User: What chemical problem does an antibody Fv face on this DUF4189 domain-containing protein from Pseudomonadota?

Target: MIKKSFVFTALVFATCLVPPPATAEEETGLAAIHDQRREGNRICMSSHFHYGSSSGHKTRKEAEIAAIRDWAGFTAWEYGLPWGSYRLAASKSMNCSQSGATWGCQVEARPCKPITRKKG

Starting Fv: VH: EVQLVESGGSVVQPGRALRLSCAASGITFSIYSFYWVRQAPGKGLEWLGYIMGSGNRKYYADSVKGRFTISRDNSKNTLYLQMNSLRIEDTAVYYCAKFDFFFLLDDDDTDVWGQGTTVTVSS VL: QSVLTQPRSVSGSPGQSVTISCTGTSSDVGGYSSISWYQQHPGKAPKFMIYDNSKRLSGVPDRFSGSKSGNTASLIISGLQAEDEADYYCSSWKSGKPDVFGGGTQLTVL

Folding the sequences together gives this model.
Amino acid sequence: MIKKSFVFTALVFATCLVPPPATAEEETGLAAIHDQRREGNRICMSSHFHYGSSSGHKTRKEAEIAAIRDWAGFTAWEYGLPWGSYRLAASKSMNCSQSGATWGCQVEARPCKPITRKKG
Amino acid sequence: EVQLVESGGSVVQPGRALRLSCAASGITFSIYSFYWVRQAPGKGLEWLGYIMGSGNRKYYADSVKGRFTISRDNSKNTLYLQMNSLRIEDTAVYYCAKFDFFFLLDDDDTDVWGQGTTVTVSS
Amino acid sequence: QSVLTQPRSVSGSPGQSVTISCTGTSSDVGGYSSISWYQQHPGKAPKFMIYDNSKRLSGVPDRFSGSKSGNTASLIISGLQAEDEADYYCSSWKSGKPDVFGGGTQLTVL
């Protein structure tokens, strides 16, 4: 599958000369190197996908859950826990197949995090 | 109803190997991730490593990377910790735990820990 | 020595509120780091209480709350009860790094 990796002018590798505002702590994390946009009640990666996989499971359902947890774990490791919710993820796609008596799945999705509101 | 029971802890000399087991019951073992955590006598907690449901992703603390291996046998509902090249500082109570690493999945599961198994490394 | 600094002990009387602090660098506590809290009674396995700075696990009483401001995370226990006497550990999770634990705080209920 061909990715559209150049859609927007989001090639913002950090310029060392931009003075950050006092709220810059989130902007220095690995998530901040990707373009993000608001999608409903979420902030999502605009075009960046993460992937998860599973294999060797007795049922298709178990393989699906394992692939989702693999996606979520990798995403949380890379971007932090708020990003690791598959329920909030966007552009979800899952493909499963059987190899002999066991199942495996592959999942892809754009990570999203909930919008944090200071006003409650 | 979910239970984890560690076993295999013993007294061993430095340089030896030891394999710990963690038997799970009351759970669909193959979909959950599991952790190993240890606690040296009179000390705090130390995270050792994590293994995902299929076993395809494993993560280790720097203190044990290269010496310890986490594995699982989903057909036996058992988690393993293979400890090689043991050192005196590996002396601890070793716990296995079921954590929902991804609390953001709207799953209300609580953590489950085993009772711990004691490893003593001494000359 | 722990990367995360906790007071060695705190105490309070039943019904009072106590705060247990967890201080580190902006990398370990600030920013996008996620702070968790564990409770451990003597001779028992730890119990996971708070994750992602402020979210309680199922079954944790709402008198336990967590917060983070700057490079300090706090566990606040209101309405202190005798069974709250335990050791408490903070831990830090951030992207691409293994978890680290604080040295622990012994809470005494007077």

Expert: The site is largely helical and mixes charged side chains with exposed hydrophobic ones, so a binder must cover greasy surface without burying unpaired charges. All structures and binding effects here are computed, not measured. Numbering is sequential along each chain, and residues without a VH or VL label belong to the target.

User: Step 1 is VH p.Ser30Thr + VH p.Asn56Thr + VH p.Asp107Tyr. The originals graze His57, the Ser53/Asp70 area and Arg69, respectively. Is this tolerated without losing affinity?

Expert: No, predicted affinity drops. The variant cannot be placed reliably on the target, so contacts offer no explanation.

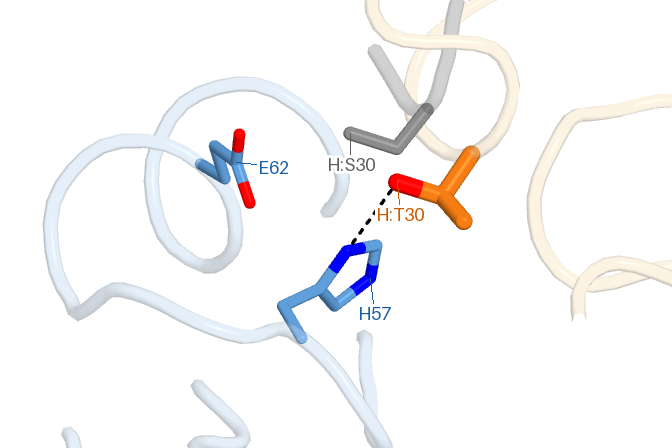
VH p.Ser30Thr near target His57 and Glu62, with old side chains gray, new ones orange and target residues blue. Only one of the repeated predictions is pictured each time, with dashes for its possible hydrogen bonds; the text follows the consensus of the predictions, so the two can differ.

User: Step 2 is VH p.Asp100Glu + VL p.Gly31Lys + VL p.Ser95Trp. VH Asp100 salt-bridges Arg69, VL Gly31 has no stable contact, and VL Ser95 touches Tyr79 and hydrogen-bonds to Glu78's backbone. If built, would this beat the baseline?

Expert: Probably not; it is predicted to fall short. The pose is again uncertain, so crowding by tryptophan is only a guess.

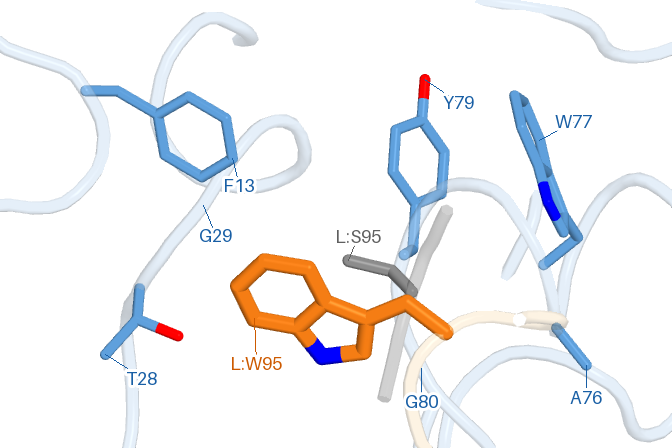
VL p.Ser95Trp near target Thr28, Trp77 and Tyr79.

User: Step 3 is VH p.Gly53Thr + VL p.Trp93Phe. The glycine has no lasting contact; the tryptophan rests on Trp77 and Leu81. Is this variant worse?

Expert: No, it is predicted to be far better and becomes the baseline. VH Thr53 packs against Ala66 and hydrogen-bonds to its backbone, while VL Phe93 covers Ala76 and Trp77. A new anchor and a snugger ring may together outweigh losing the VH Asp106 salt bridge to Arg87.

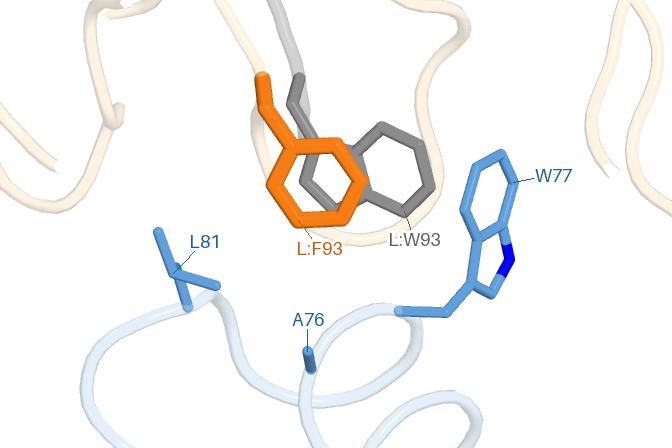
VL p.Trp93Phe beside target Ala76, Trp77 and Leu81.

User: Step 4 is VH p.Ser30Asn + VH p.Arg57Asn + VH p.Leu104Lys. The serine now hydrogen-bonds to His57, and the leucine skims Ser85 through Arg87. The arginine salt-bridges Asp70, touches Phe74 and bonds to Tyr51's backbone. What happens to affinity?

Expert: It falls sharply in the prediction. VH Asn30 keeps its bond and VH Lys104 finds no partner. VH Asn57 retains only Phe74, making the lost charge pair the leading suspect.

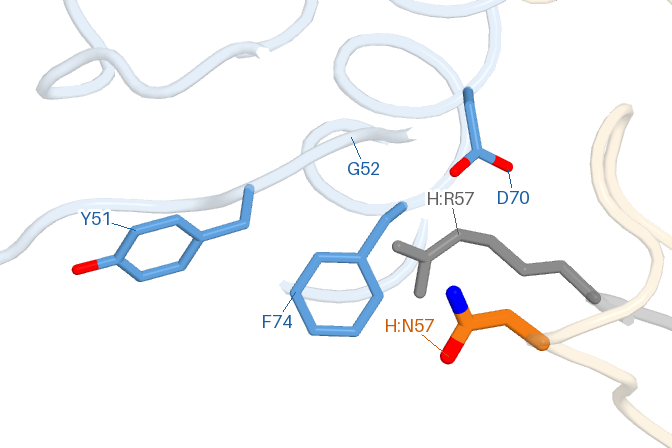
VH p.Arg57Asn near target Tyr51, Asp70 and Phe74.

User: Step 5 is VH p.Ser54Val + VL p.Ser95Gly + VL p.Gly96Ser. VH Ser54 hydrogen-bonds to Asp70, VL Ser95 touches Thr28 and Tyr79, and VL Gly96 bonds to Trp77, backbone to backbone. Is it an upgrade?

Expert: No, a large predicted downgrade, with a shifted pose. VL Ser96 keeps the backbone bond, but VH Val54 merely touches target Ser54 and VL Gly95 makes only glancing contacts. Losing the Asp70 bond and Tyr79 packing could both matter.

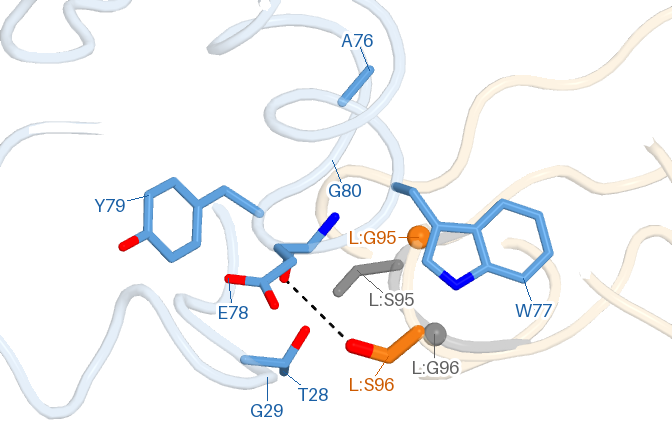
VL p.Ser95Gly + VL p.Gly96Ser near target Thr28, Trp77 and Tyr79.

User: Step 6 is VH p.Ser30Glu + VH p.Leu104Tyr, replacing the His57 hydrogen-bond partner and the leucine skimming Ser85. Does the modelled complex tighten or loosen?

Expert: It loosens greatly in the model. VH Glu30 touches His57 without bonding and sits near Glu62, suggesting repulsion. VH Tyr104 reaches Leu81 and Ser85, while VL Asp52 loses Leu81.

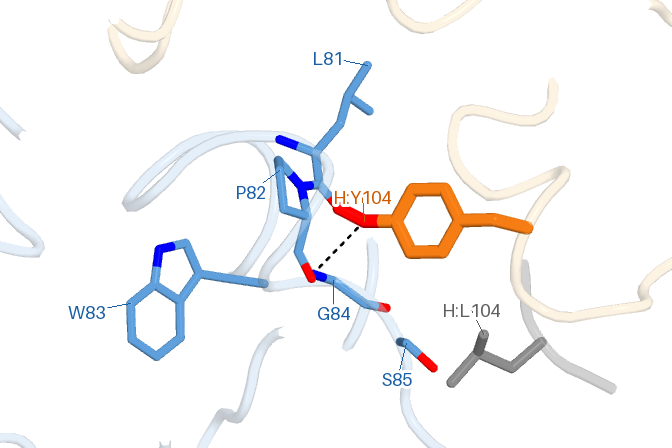
VH p.Leu104Tyr near target Leu81 and Ser85, with the old binder overlaid on the new pose.

User: Step 7 is VL p.Phe93Asp + VL p.Ser95Gly + VL p.Gly96Asp. These positions currently contact Ala76, Trp77, Thr28 and Tyr79. Is affinity preserved?

Expert: No, the predicted loss is large and the pose moves. VL Asp93 bonds to Leu81's backbone, VL Gly95 hardly engages, and VL Asp96 touches Leu30 instead of bonding to Trp77. Carboxylates probably suit this hydrophobic patch poorly.

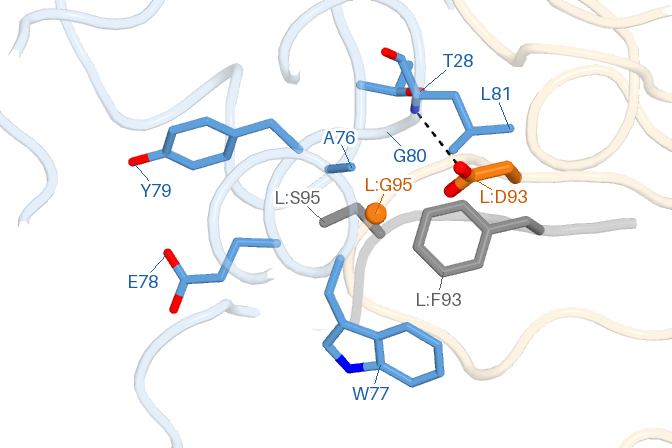
VL p.Ser95Gly + VL p.Phe93Asp near target Trp77, Tyr79 and Leu81.

User: Step 8 is VH p.Tyr59Phe + VH p.Phe103Asn + VL p.Lys97Thr. The tyrosine lies against Trp77, the phenylalanine against Arg69, and the lysine brushes Trp77. Would it beat the baseline?

Expert: Probably not; they are predicted to be even, so the baseline stays. The pose shifts, but both Trp77 contacts persist, suggesting the hydroxyl is dispensable. VH Asn103 disengages, perhaps offset by VH Arg57 bonding to Asp70's backbone.

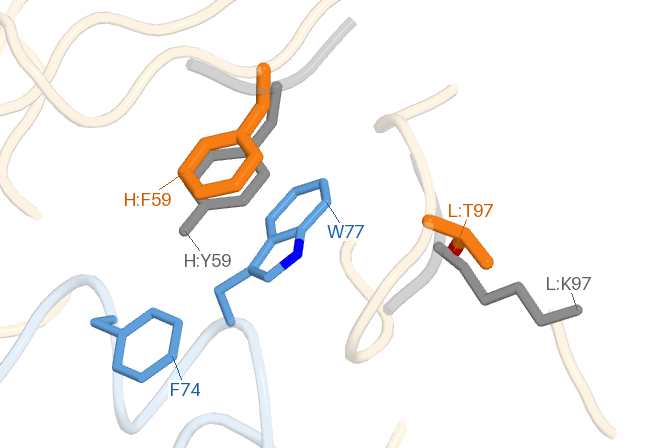
VH p.Tyr59Phe + VL p.Lys97Thr near target Phe74 and Trp77.

User: Step 9 is VH p.Leu104Lys + VH p.Leu105Phe + VL p.Asp52Gly. The originals skim Ser85, touch Ile68 and touch Leu81, respectively. Is this worse?

Expert: Yes, it is predicted to be worse. VH Phe105 meets Ser85 and Arg87, while the other two lack stable contacts. Giving up Ile68 and Leu81 packing may be the cost.

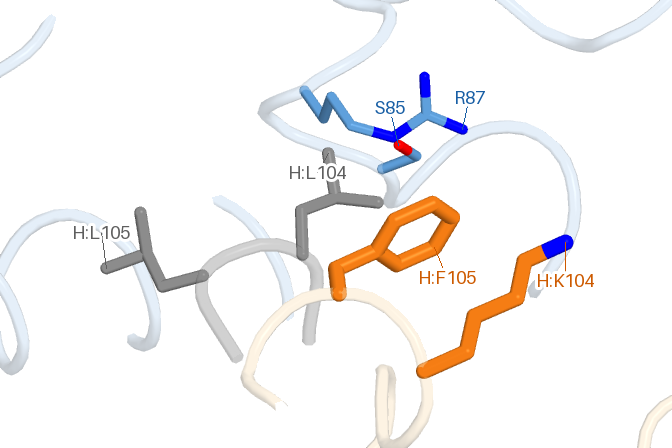
VH p.Leu105Phe + VH p.Leu104Lys near target Ser85 and Arg87, with the old binder overlaid on the new pose.

User: Step 10 is VH p.Ser54Tyr + VH p.Phe102Thr + VL p.Phe93Tyr. The serine bonds to Asp70, VH Phe102 covers Gly73, Ala76 and Leu81, and VL Phe93 covers Ala76 and Trp77. What does this do to affinity?

Expert: It lowers predicted affinity. VL Tyr93 adds hydrogen bonds to the Ala76 and Trp77 backbones. However, VH Tyr54 touches Asp70 without bonding, and VH Thr102 trades Leu81 for Ala72; those losses may dominate.

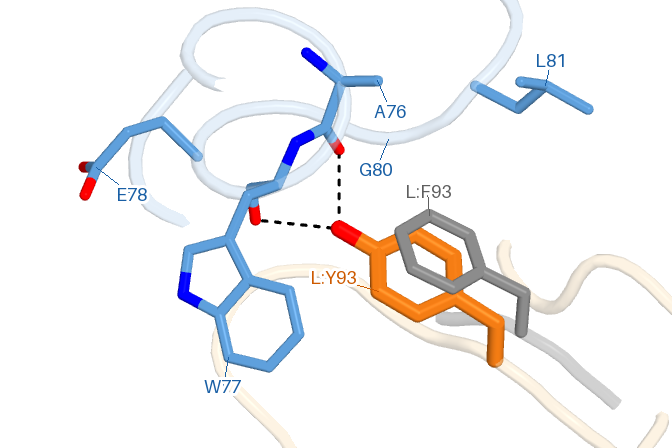
VL p.Phe93Tyr beside target Ala76, Trp77 and Leu81.

User: Step 11 is VH p.Ile31Val + VH p.Met52Leu + VL p.Gly31Asp. The isoleucine touches Glu62 and Ile65, its backbone bonding to Arg69. The methionine touches Gly73, and the glycine nothing consistently. An upgrade?

Expert: Yes, a predicted upgrade, and all three carry forward. VH Val31 keeps those contacts and VL Asp31 remains unengaged. VH Leu52 spans Asp70, Gly73 and Phe74, and VH Arg57 gains a bond to Asp70's backbone. Branched leucine plausibly fits this helix face better, though its effect is not isolated.

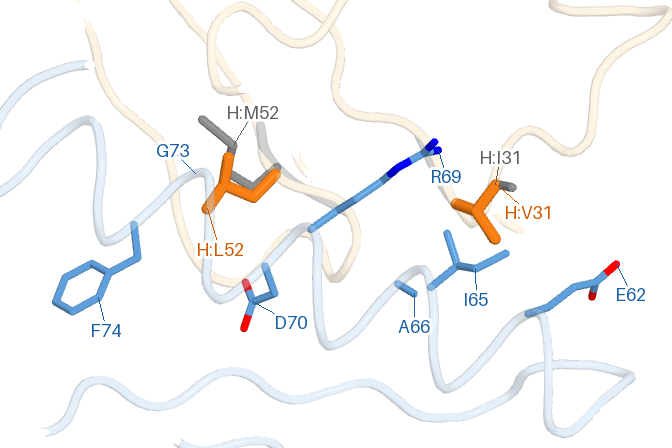
VH p.Ile31Val + VH p.Met52Leu near target Ile65, Asp70, Gly73 and Phe74.

User: Step 12 is VH p.Phe103Tyr + VL p.Ser95Ala + VL p.Pro98Gly. The phenylalanine now lacks stable contacts, the serine touches Tyr79 and bonds to Thr28's backbone, and the proline grazes Trp77. Tighter or looser?

Expert: Tighter in the model, making this the baseline. VH Tyr103 packs against Arg69 and Ala72 and bonds to Arg69's backbone, a possible source of the gain. VL Ala95 keeps Tyr79, suggesting a methyl suffices, and VL Gly98 still grazes Trp77.

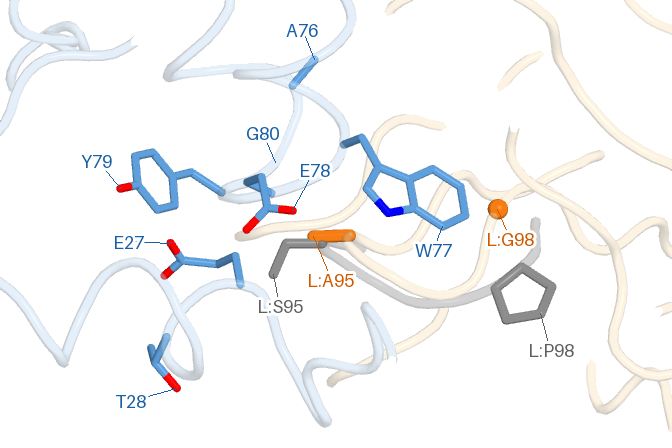
VL p.Ser95Ala + VL p.Pro98Gly near target Thr28, Trp77 and Tyr79.

User: Step 13 is VH p.Val31Ser + VL p.Tyr32Ser + VL p.Phe93Val. The valine touches Glu62 and Ile65, the tyrosine Glu27, and the phenylalanine Ala76, Trp77 and Leu81. Are these tolerated?

Expert: No, predicted affinity drops steeply. All that packing disappears, the pose shifts, and VH Tyr103 loses its bond. The smaller side chains probably cannot reach their partners.

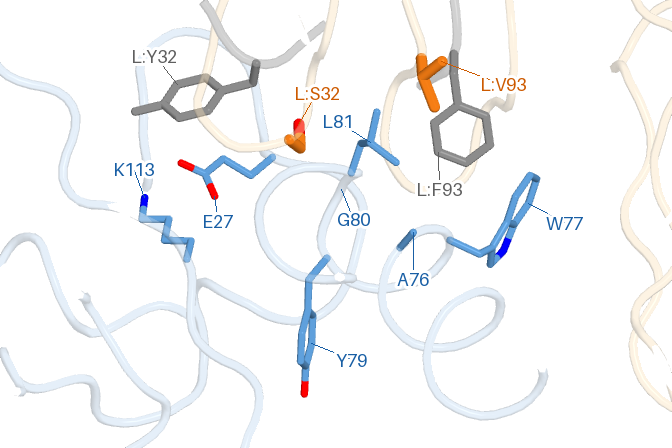
VL p.Tyr32Ser + VL p.Phe93Val near target Glu27, Trp77 and Leu81.

User: Step 14 is VH p.Thr53Ala + VL p.Phe93Ile + VL p.Lys97Ala. The threonine bonds to Ala66, the phenylalanine covers Ala76, Trp77 and Leu81, and the lysine brushes Trp77. Would this outdo the baseline?

Expert: Probably not; it falls far short in the prediction. The pose moves, VH Ala53 cannot keep the bond, VL Ile93 retains only Leu81, and VH Phe102 loses Ala76 and Leu81. The hydroxyl and the flat ring may both matter.

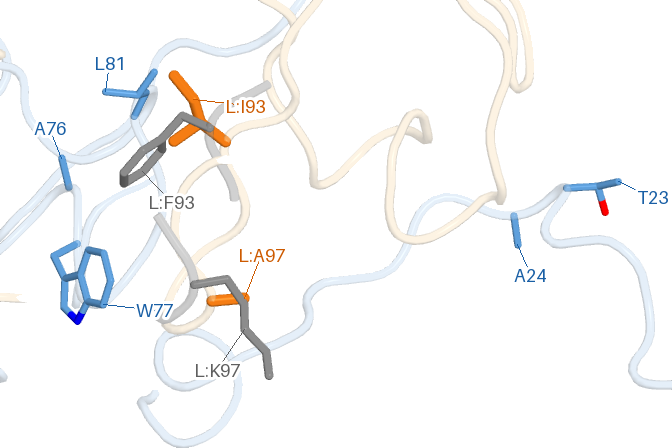
VL p.Phe93Ile + VL p.Lys97Ala near target Ala76, Trp77 and Leu81.

User: Step 15 is VH p.Val31Ala + VH p.Phe102Val + VL p.Ser27Ala. The valine touches Glu62 and Ile65, the phenylalanine Gly73, Ala76 and Leu81, and the serine nothing consistently. Is this worse?

Expert: Yes, predicted binding is weaker. VH Ala31 keeps only its backbone bond, VH Val102 just grazes Leu81 and Gly84, and VL Ala27 stays unengaged. Reduced hydrophobic coverage is the likely cause.

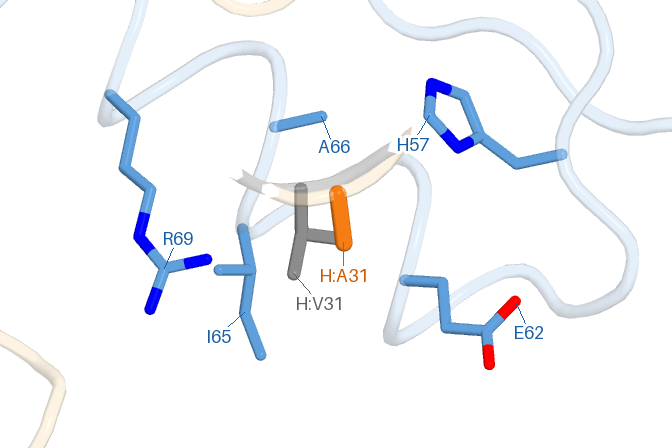
VH p.Val31Ala near target Glu62, Ile65 and Arg69.

User: Step 16 is VH p.Phe101His + VL p.Phe93Tyr. Both rings touch Leu81, and the VL ring also covers Ala76 and Trp77. How does affinity respond?

Expert: Predicted affinity holds steady, and the baseline stays. Both replacements preserve the packing. VL Tyr93 bonds to the Ala76 and Trp77 backbones while VH Tyr103 loses its Arg69 bond, changes that may cancel.

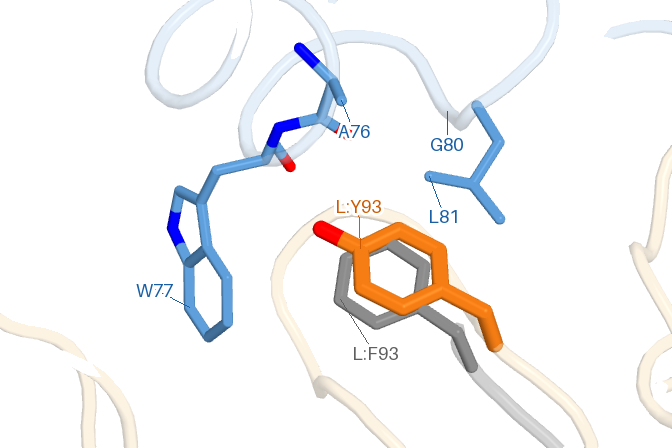
VL p.Phe93Tyr beside target Ala76, Trp77 and Leu81.

User: Step 17 is VH p.Leu105Arg + VL p.Gly98Ser. The originals lightly touch Ser85 and Trp77, respectively. Is it an upgrade?

Expert: No, a predicted downgrade. VH Arg105 packs against Ser85 and VL Ser98 still grazes Trp77. The pose shifts, costing VH Phe102 its Leu81 contact and VH Tyr103 its bond, which may explain the decline.

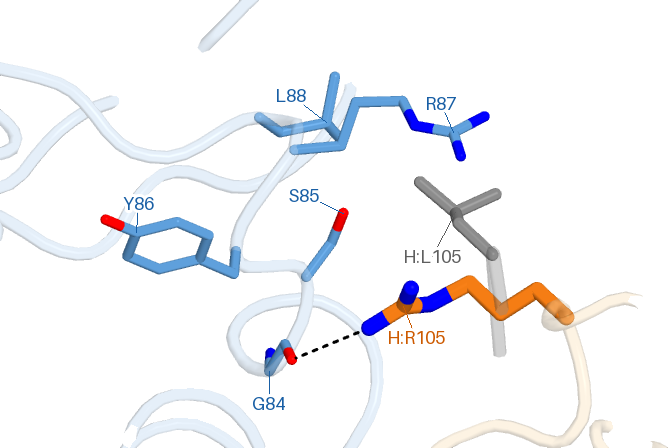
VH p.Leu105Arg near target Ser85 and Arg87.

User: Which design is best overall?

Expert: The step 12 design, carrying the mutations from steps 3, 11 and 12. It is predicted to bind far better than the start, with a confidently modelled interface.

Best design: VH: EVQLVESGGSVVQPGRALRLSCAASGITFSVYSFYWVRQAPGKGLEWLGYILTSGNRKYYADSVKGRFTISRDNSKNTLYLQMNSLRIEDTAVYYCAKFDFFYLLDDDDTDVWGQGTTVTVSS VL: QSVLTQPRSVSGSPGQSVTISCTGTSSDVGDYSSISWYQQHPGKAPKFMIYDNSKRLSGVPDRFSGSKSGNTASLIISGLQAEDEADYYCSSFKAGKGDVFGGGTQLTVL

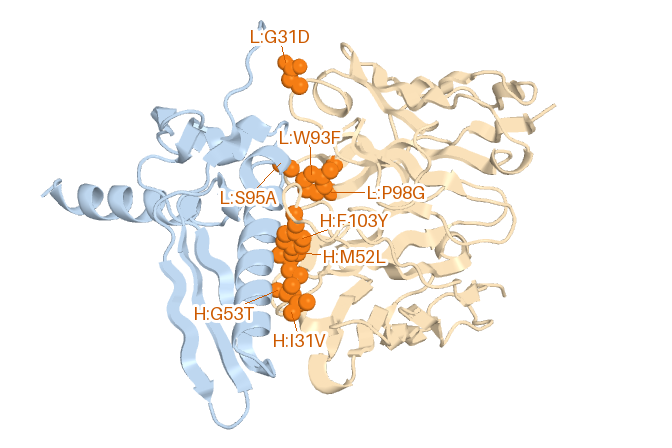
The final complex, target pale blue and binder pale orange, with side chains that differ from the start as orange spheres.

User: What does this target want from a binder?

Expert: The predictions favor aromatic cover over Ala76, Trp77 and Leu81: phenylalanine or tyrosine at VL 93, phenylalanine at VH 102, and rings at VH 47, 50, 59 and 101. Nearby, they favor alanine at VL 95 against Tyr79 and the VL Gly96 backbone bond to Trp77.

Along the helix, they favor VH Val31 on Ile65, VH Leu52 on Gly73 and VH Tyr103 on Arg69. The favored polar anchors are VH Thr53 to Ala66's backbone, VH Arg57 to Asp70 and VH Ser30 to His57.

Because the mutations come in groups, individual contributions remain inferences. Still, the predictions argue against acids near Glu62 or the Trp77 patch, non-aromatic residues at VL 93 or VH 102, glycine or tryptophan at VL 95, and replacing VH Ser54, Leu104 or Leu105 with the larger residues tried.